# Refining a nanobody against an HTH cro/C1-type domain protein

The target is a helix-turn-helix (HTH) cro/C1-type domain-containing protein from Roseobacteraceae, possibly a single domain of it. The site is a mostly helical surface that mixes nonpolar and charged side chains.

Target sequence: MDLLTKEKLARRHDDSVEACAIRLRAARLMTGLSQADAAAEAGASNTALNNAERARNYPQTKVMRWLYRAHRVDFNFLLAGEFSQLPADVQSAIFAILSDMNETPATDQKSN

Starting nanobody: EVQLVESGGGLVQAGGSLRLSCVASGITLEDRLNAWYRQPPGNERDWVATIKRELRIYADSVKGRFTVSRDNAKNTLYLQMNSLEPEDTATYYCWDVGLQIWGQGTLVTVSS

The predicted pose of the binder on its target:
């Protein structure tokens, strides 16, 4: 996957709540956890995580800290779309998911 | 009803090989983003490999030893595991990222 495609998929430098929601959802899907299970591990409510993934607010610090410590997804990726600092295997997995999200309409996905 | 069913696990000596299968029903796997995860005894579930079309990506710990593939005619994912080590002992799960569904898992035990 070339650099321009990665920049588009991660929405690099875009700090809008919409861009953060996309990156947050991809990071959670990489963990293999449902919204409910991810929220529980992060010490956050399911409602708060769902609202952040729906672009109604920015991700809570609790959720971002959990992704950083447990899954090696840092704040600069989640908030700004920077990705060159991600571990190589994490970067590969996240961009596969971001690419799939860009191809698959949200109405075909089931949330847990 | 969508189901993923893993098989092919068992006991194998270190240095050996094993091929896991994941048969899908209720969805067509072609063009989907699918992954293999593993859960070592007493530990968390870890990502192993991801496949979509020509894309095949691997966790660093298995790169060069494991190969993920799909047979579209059989609607089946495969994980070829070579040069197995005792630390590869785990229950292996296949995963559909978009639908967030798991199979039941298949146990692989690698003896020294």
């Amino acid at each position: 996957m070339d650099l321009l495609t990665k920049e588009k998929l991660a929405r690099r430098h875009d700090d809008s709540v919409e861009a953060c929601a996309i990156r947050l959802r991809a990071a959670r899907l990489m963990t293999g956890l449902s919204q409910a299970d991810a929220a529980a591990e992060a010490g956050a409510s399911n409602t708060a995580l769902n609202n952040a993934e729906r672009a109604r607010n920015y991700p809570q610090t609790k959720v971002m800290r959990w992704l950083y410590r447990a899954h090696r997804v840092d704040f600069n990726f989640l908030l700004a779309g920077e990705f060159s600092q991600l571990p190589a295997d994490v970067q590969s997995a996240i961009f596969a998911i971001l690419s799939d999200m860009n191809e698959t309409p949200a109405t075909d996905q089931k949330s847990n | 009803e969508v189901q993923l069913v893993e098989s092919g696990g068992g006991l194998v000596q270190a240095g050996g090989s094993l091929r896991l299968s994941c048969v899908a029903s209720g969805i067509t796997l072609e063009d989907r983003l699918n992954a293999w995860y593993r859960q070592p005894p007493g530990n968390e579930r870890d990502w192993v490999a991801t496949i979509k079309r020509e894309l095949r990506i691997y966790a660093d710990s298995v790169k060069g030893r494991f190969t993920v593939s799909r047979d579209n005619a059989k609607n089946t994912l495969y994980l070829q595991m070579n040069s197995l080590e005792p630390e590869d002992t785990a229950t292996y799960y296949c995963w559909d990222v978009g639908l967030q569904i798991w199979g039941q898992g298949t146990l692989v035990t690698v003896s020294s």

Numbering runs sequentially along each chain and follows no antibody scheme. All structures and binding outcomes here come from computation, not from laboratory measurement. Each step changes the parent, meaning the best binder so far.

## Step 1: Position 33

With L to M at position 33, predicted binding goes down sharply. In the parent, this CDR1 leucine rests against target A96, I97 and D100, whereas the variant cannot be placed reliably. The patch may prefer a branched side chain to a longer, flexible one. Leucine stays.

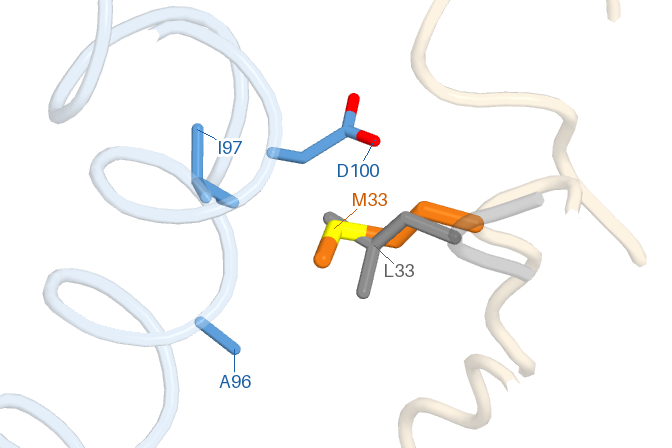
L to M at position 33, with the old side chain gray, the new one orange, and target A96, I97 and D100 blue. Here and below, any dashes link polar atoms that lie close in one sampled model; some don't hold up in repeat predictions, and the text doesn't count them.

## Step 2: Positions 55, 98 and 99

Here L to A at position 55, G to V at position 98 and L to F at position 99 are examined. Modelled binding is greatly diminished, and the parent stands. Its CDR2 L55 meets target A96, while in CDR3, G98 has no stable partner and L99 grazes target D108 and K110. The variant lacks a dependable pose, and no single change can be blamed.

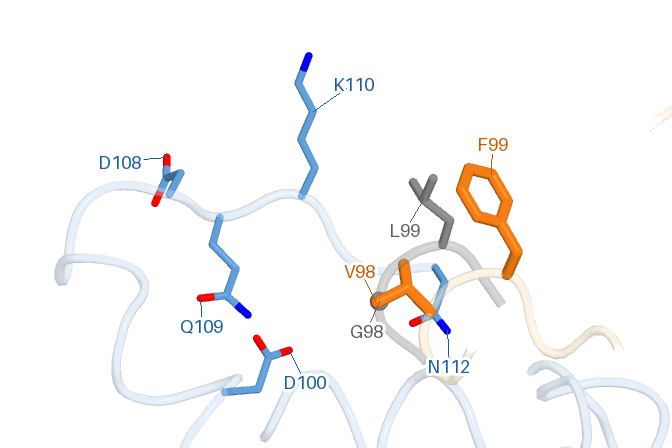
G to V at position 98 and L to F at position 99, near target D100, D108 and K110.

## Step 3: Position 50

With T to M at position 50, the predicted hold on the target is much firmer than the parent's. The CDR2 threonine only brushes target A96, but methionine settles against target A93. Binder Y37 also gains packing with target M30, and binder W102 a hydrogen bond to the target's G32 backbone. The longer, nonpolar side chain probably fills space that threonine leaves empty. This variant becomes the parent.

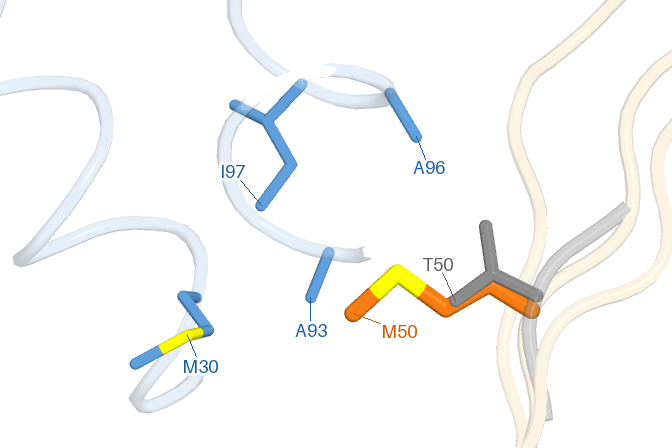
T to M at position 50, with target M30, A93, A96 and I97.

## Step 4: Position 58

With Y to R at position 58 installed, the nanobody is expected to be a roughly equivalent binder. Either CDR2 side chain merely skims target D89, so the added positive charge yields no salt bridge. Binder W102 loses its hydrogen bond, and the change is not kept.

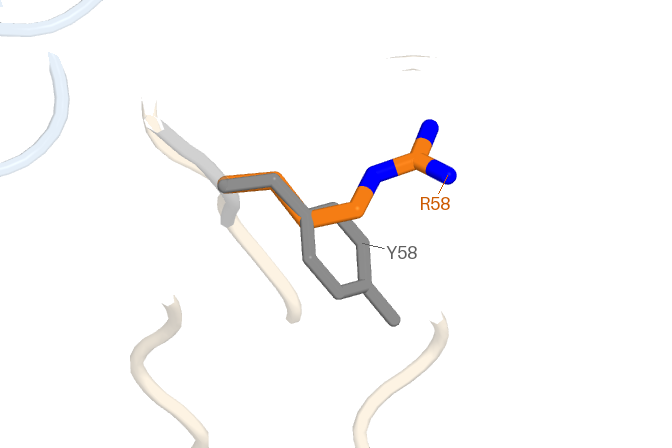
Y to R at position 58, with no target residue near enough to draw.

## Step 5: Position 97

With V to L at position 97, the binder likely ranks above the parent in predicted binding. The CDR3 valine hardly reaches target L29 and I97. Leucine, one carbon longer, presses against both and against target D100, suggesting that extra reach improves the nonpolar fit. The change is carried forward.

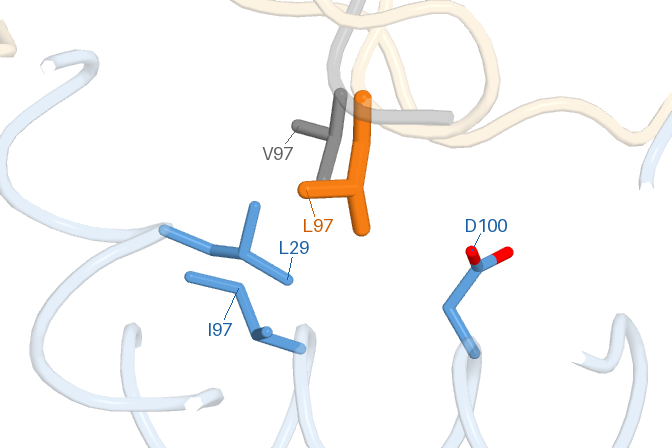
V to L at position 97, with target L29, I97 and D100.

## Step 6: Positions 27, 33 and 99

Applied together, I to L at position 27, L to I at position 33 and L to F at position 99 are predicted to be detrimental to binding. CDR1 residue 27 stays off the interface, I33 keeps leucine's partners, and F99 only grazes the target's tail. Binder R32 and G98 even gain hydrogen bonds, so the contacts do not explain the loss. The parent is retained.

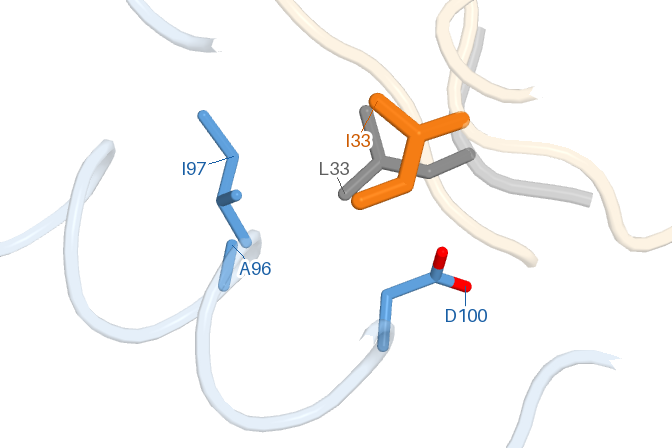
L to I at position 33, with target A96, I97 and D100.

## Step 7: Position 100

With Q to E at position 100, computed binding essentially stays put. The CDR3 glutamine hydrogen-bonds to target R28, while glutamate forms salt bridges with target R25 and R28. Binder Y37 gains a hydrogen bond, but binder L33 loses target A96. The cost of stripping water from the charges may offset their pairing. The change is set aside.

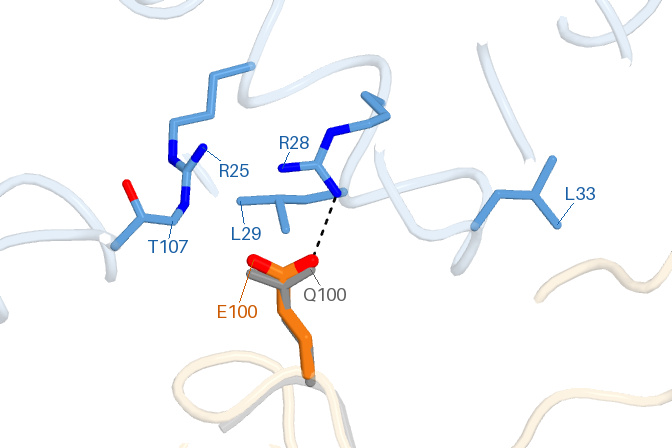
Q to E at position 100, with target R25, R28 and L29.

## Step 8: Position 26

Here G to Q at position 26 is examined. Predicted binding is practically unaffected, probably because neither residue at this CDR1 position makes lasting contact with the target. Glycine remains.

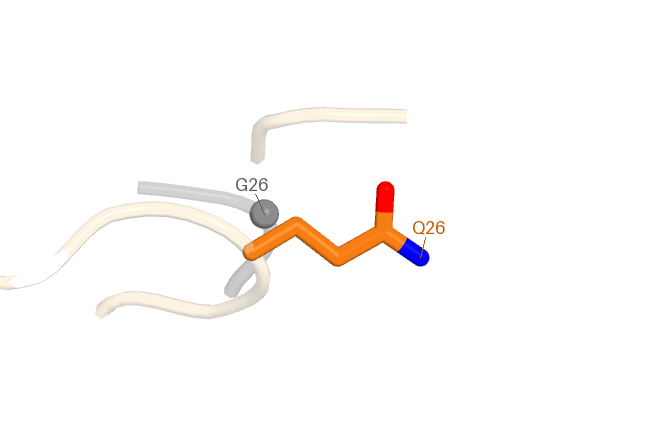
G to Q at position 26, with no target residue close enough to show.

## Step 9: Positions 95, 97 and 98

With W to H at position 95, L to D at position 97 and G to N at position 98, the modelled hold is far looser than the parent's. These CDR3 changes remove the tryptophan lying against target G32 and the leucine meeting target L29, I97 and D100, and no reliable pose emerges. Aspartate plausibly suits those nonpolar and acidic neighbours poorly, though its effect is not isolated. All three are discarded.

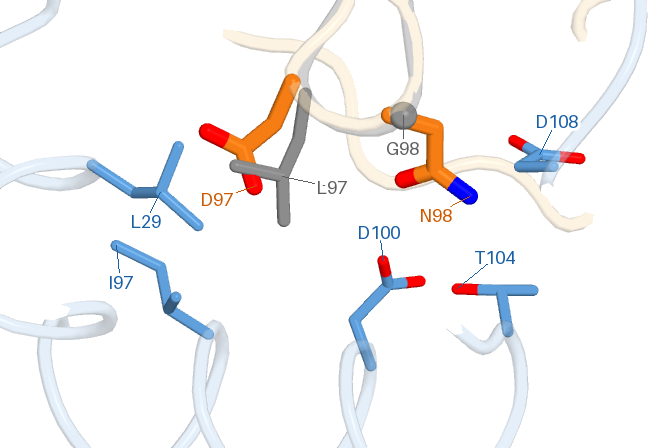
L to D at position 97 and G to N at position 98, laid onto the parent's pose near target L29, I97 and D100.

## Step 10: Positions 59, 95 and 100

With A to H at position 59, W to S at position 95 and Q to E at position 100 installed, the nanobody is predicted to be a superior binder. In CDR2, alanine's faint touch on target D89 gives way to a histidine hydrogen bond with target R72. Binder S95 gives up the contact with target G32, and binder E100 again pairs with target R25 and R28.

Elsewhere, framework E44 gains a hydrogen bond to target H71 and binder M50 reaches target I97, while binder L97 loses target L29 and D100. Glutamate alone is neutral in step 7, so the gain presumably involves the other changes or the combination. All three enter the parent.

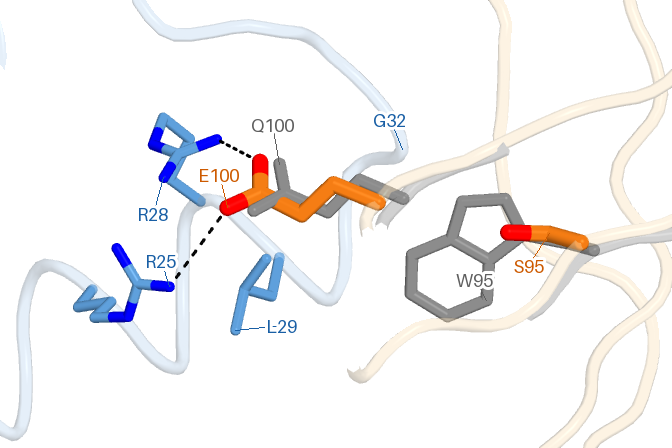
Q to E at position 100 and W to S at position 95, with target R25, R28, L29 and G32.

## Step 11: Position 53

With R to M at position 53, the binder likely ranks alongside the parent in computed binding. A CDR2 salt bridge to target E103 disappears, while binder E44, D46 and M50 gain contacts elsewhere. The bridge seems dispensable, but the parent keeps arginine.

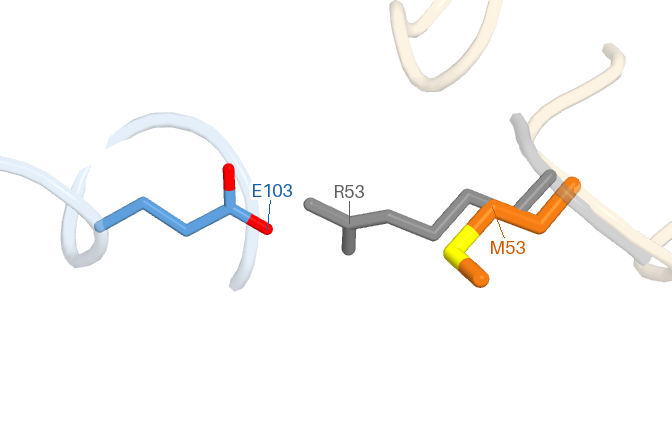
R to M at position 53, with target E103.

## Step 12: Positions 50, 55 and 59

Applied together, M to T at position 50, L to E at position 55 and H to A at position 59 are predicted to harm binding. CDR2 loses its packing against target A93 and I97, its light touch on target A96 and its hydrogen bond to target R72. New contacts from binder W102 apparently fail to compensate. The result agrees with step 3 without isolating any change, and the parent stands.

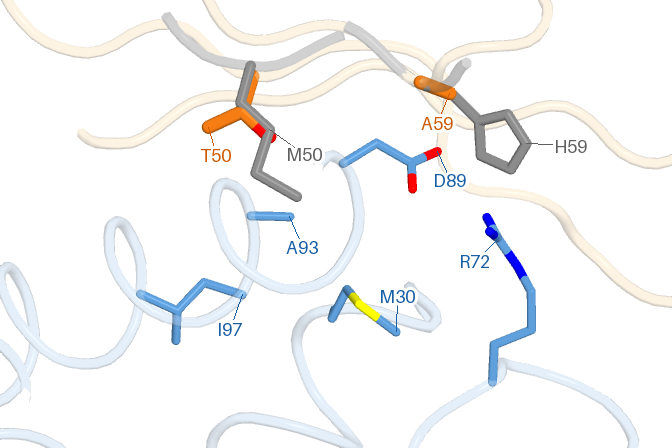
M to T at position 50 and H to A at position 59, with target R72, D89, A93 and I97.

## Step 13: Positions 33, 55 and 57

With L to P at position 33, L to K at position 55 and I to V at position 57, predicted binding falls steeply. Proline keeps target D100 but loses target A96 and I97. Lysine scarcely meets the target, and valine preserves the CDR2 contacts with target S92 and A93. Lost packing or backbone strain at position 33 may contribute. None is kept.

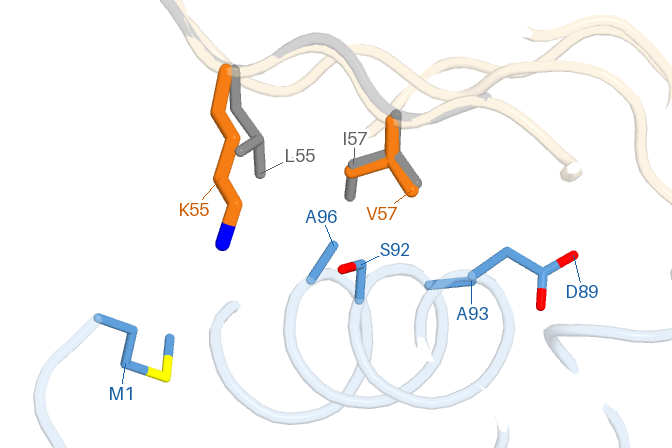
I to V at position 57 and L to K at position 55, with target M1, S92, A93 and A96.

## Step 14: Positions 33, 97 and 100

Here L to I at position 33, L to F at position 97 and E to S at position 100 are examined. Modelled binding is greatly diminished. Isoleucine keeps the same partners and phenylalanine adds target L29, but serine abandons target R25, R28 and L29. Binder K52 also loses its salt bridge to target D100. Lost charge pairing and altered shape could both matter, and the variant is dropped.

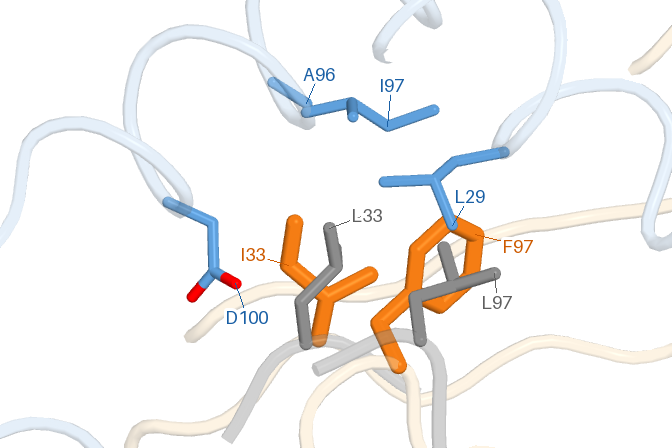
L to I at position 33 and L to F at position 97, with target L29, A96, I97 and D100.

## Step 15: Positions 33, 57 and 59

With L to V at position 33, I to Q at position 57 and H to R at position 59, the predicted hold is far looser than the parent's. Valine loses target A96 and I97, and glutamine hydrogen-bonds to target S92 but leaves target A93. Arginine pairs with target D89 while sitting near the like-charged target R72. The binder shifts, perhaps through weaker packing and repulsion. The parent remains.

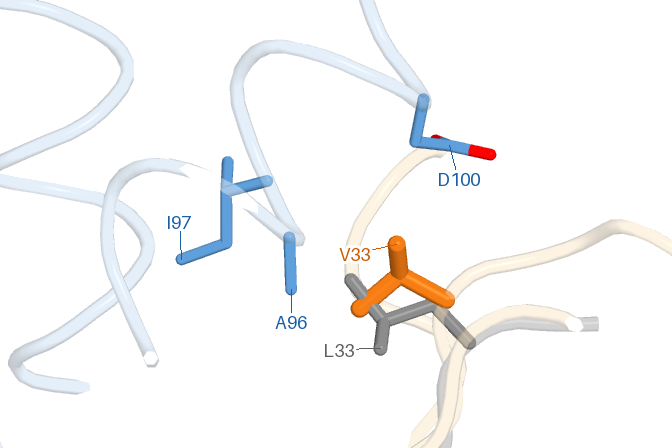
L to V at position 33, with target A96, I97 and D100.

## Step 16: Position 53

With R to E at position 53 installed, the nanobody is expected to be about an equivalent binder. The salt bridge to target E103 vanishes again. Tolerance of even a reversed charge suggests, as in step 11, that this bridge adds little. The change is not adopted.

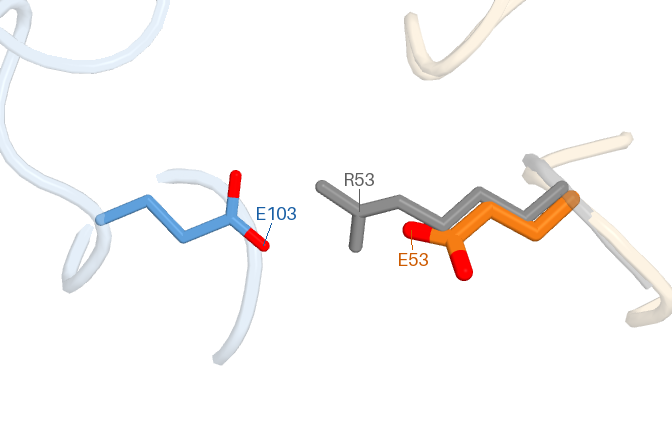
R to E at position 53, with target E103.

## Step 17: Positions 52, 57 and 58

With K to H at position 52, I to L at position 57 and Y to Q at position 58, the binder likely ranks below the parent in predicted binding. In CDR2, histidine trades lysine's salt bridges with target D100 and E103 for packing against target S99 and D100. Leucine loses target A93, and residue 58 still only skims target D89. Lost charge pairing, poorer packing or both may be responsible, and the parent stands.

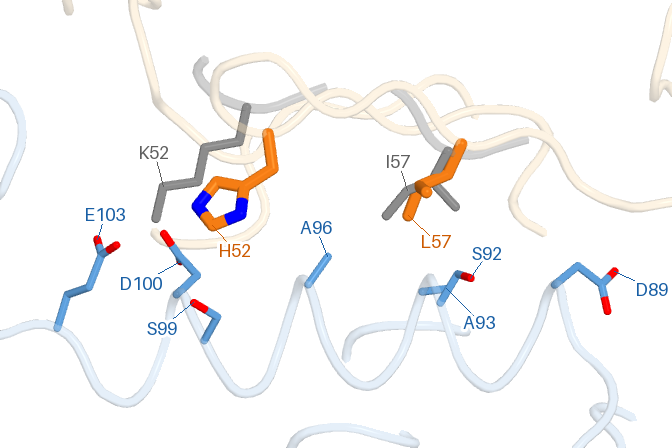
I to L at position 57 and K to H at position 52, with target S92, A93, S99, D100 and E103.

## The resulting design

The best design comes from step 10 and is predicted to bind far better than the start, with a confidently modelled interface. Its new residues are M50, H59, S95, L97 and E100.

Final sequence: EVQLVESGGGLVQAGGSLRLSCVASGITLEDRLNAWYRQPPGNERDWVAMIKRELRIYHDSVKGRFTVSRDNAKNTLYLQMNSLEPEDTATYYCSDLGLEIWGQGTLVTVSS

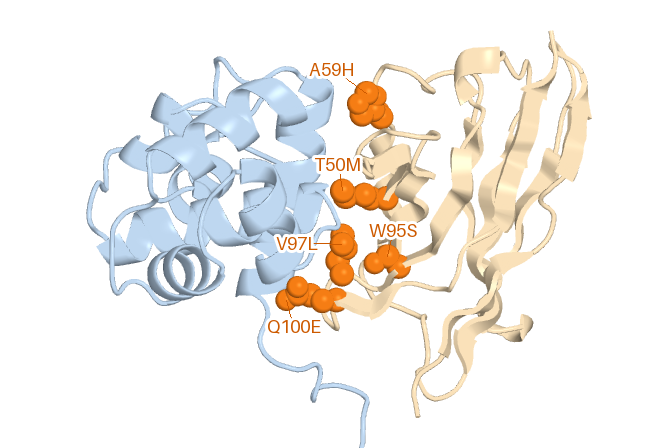
The whole complex, with the target pale blue, the binder pale orange and side chains that differ from the start as orange spheres.

## What this target wants

The predictions most clearly favor nonpolar side chains long enough to reach the target's helices. Methionine at binder position 50 meets target A93 and I97, and leucine at position 97 meets target I97, each helping as a single change. Leucine is also preferred at binder position 33, where every variant with a replacement fares worse, although only methionine is tested alone. Binder I57 and framework Y37 and W47 extend the packing.

Around this center, the favored design pairs binder K52 with target D100 and E103, binder H59 with target R72, and binder E100 with target R25 and R28. Support for these comes only from combined changes. Binder positions 26, 53 and 58 tolerate the single changes tried, and position 95 need not be tryptophan.

The predictions disfavor combinations that shorten or add charge to the central nonpolar side chains, remove the charge at binder position 52 or 100, or place a positive charge beside target R72.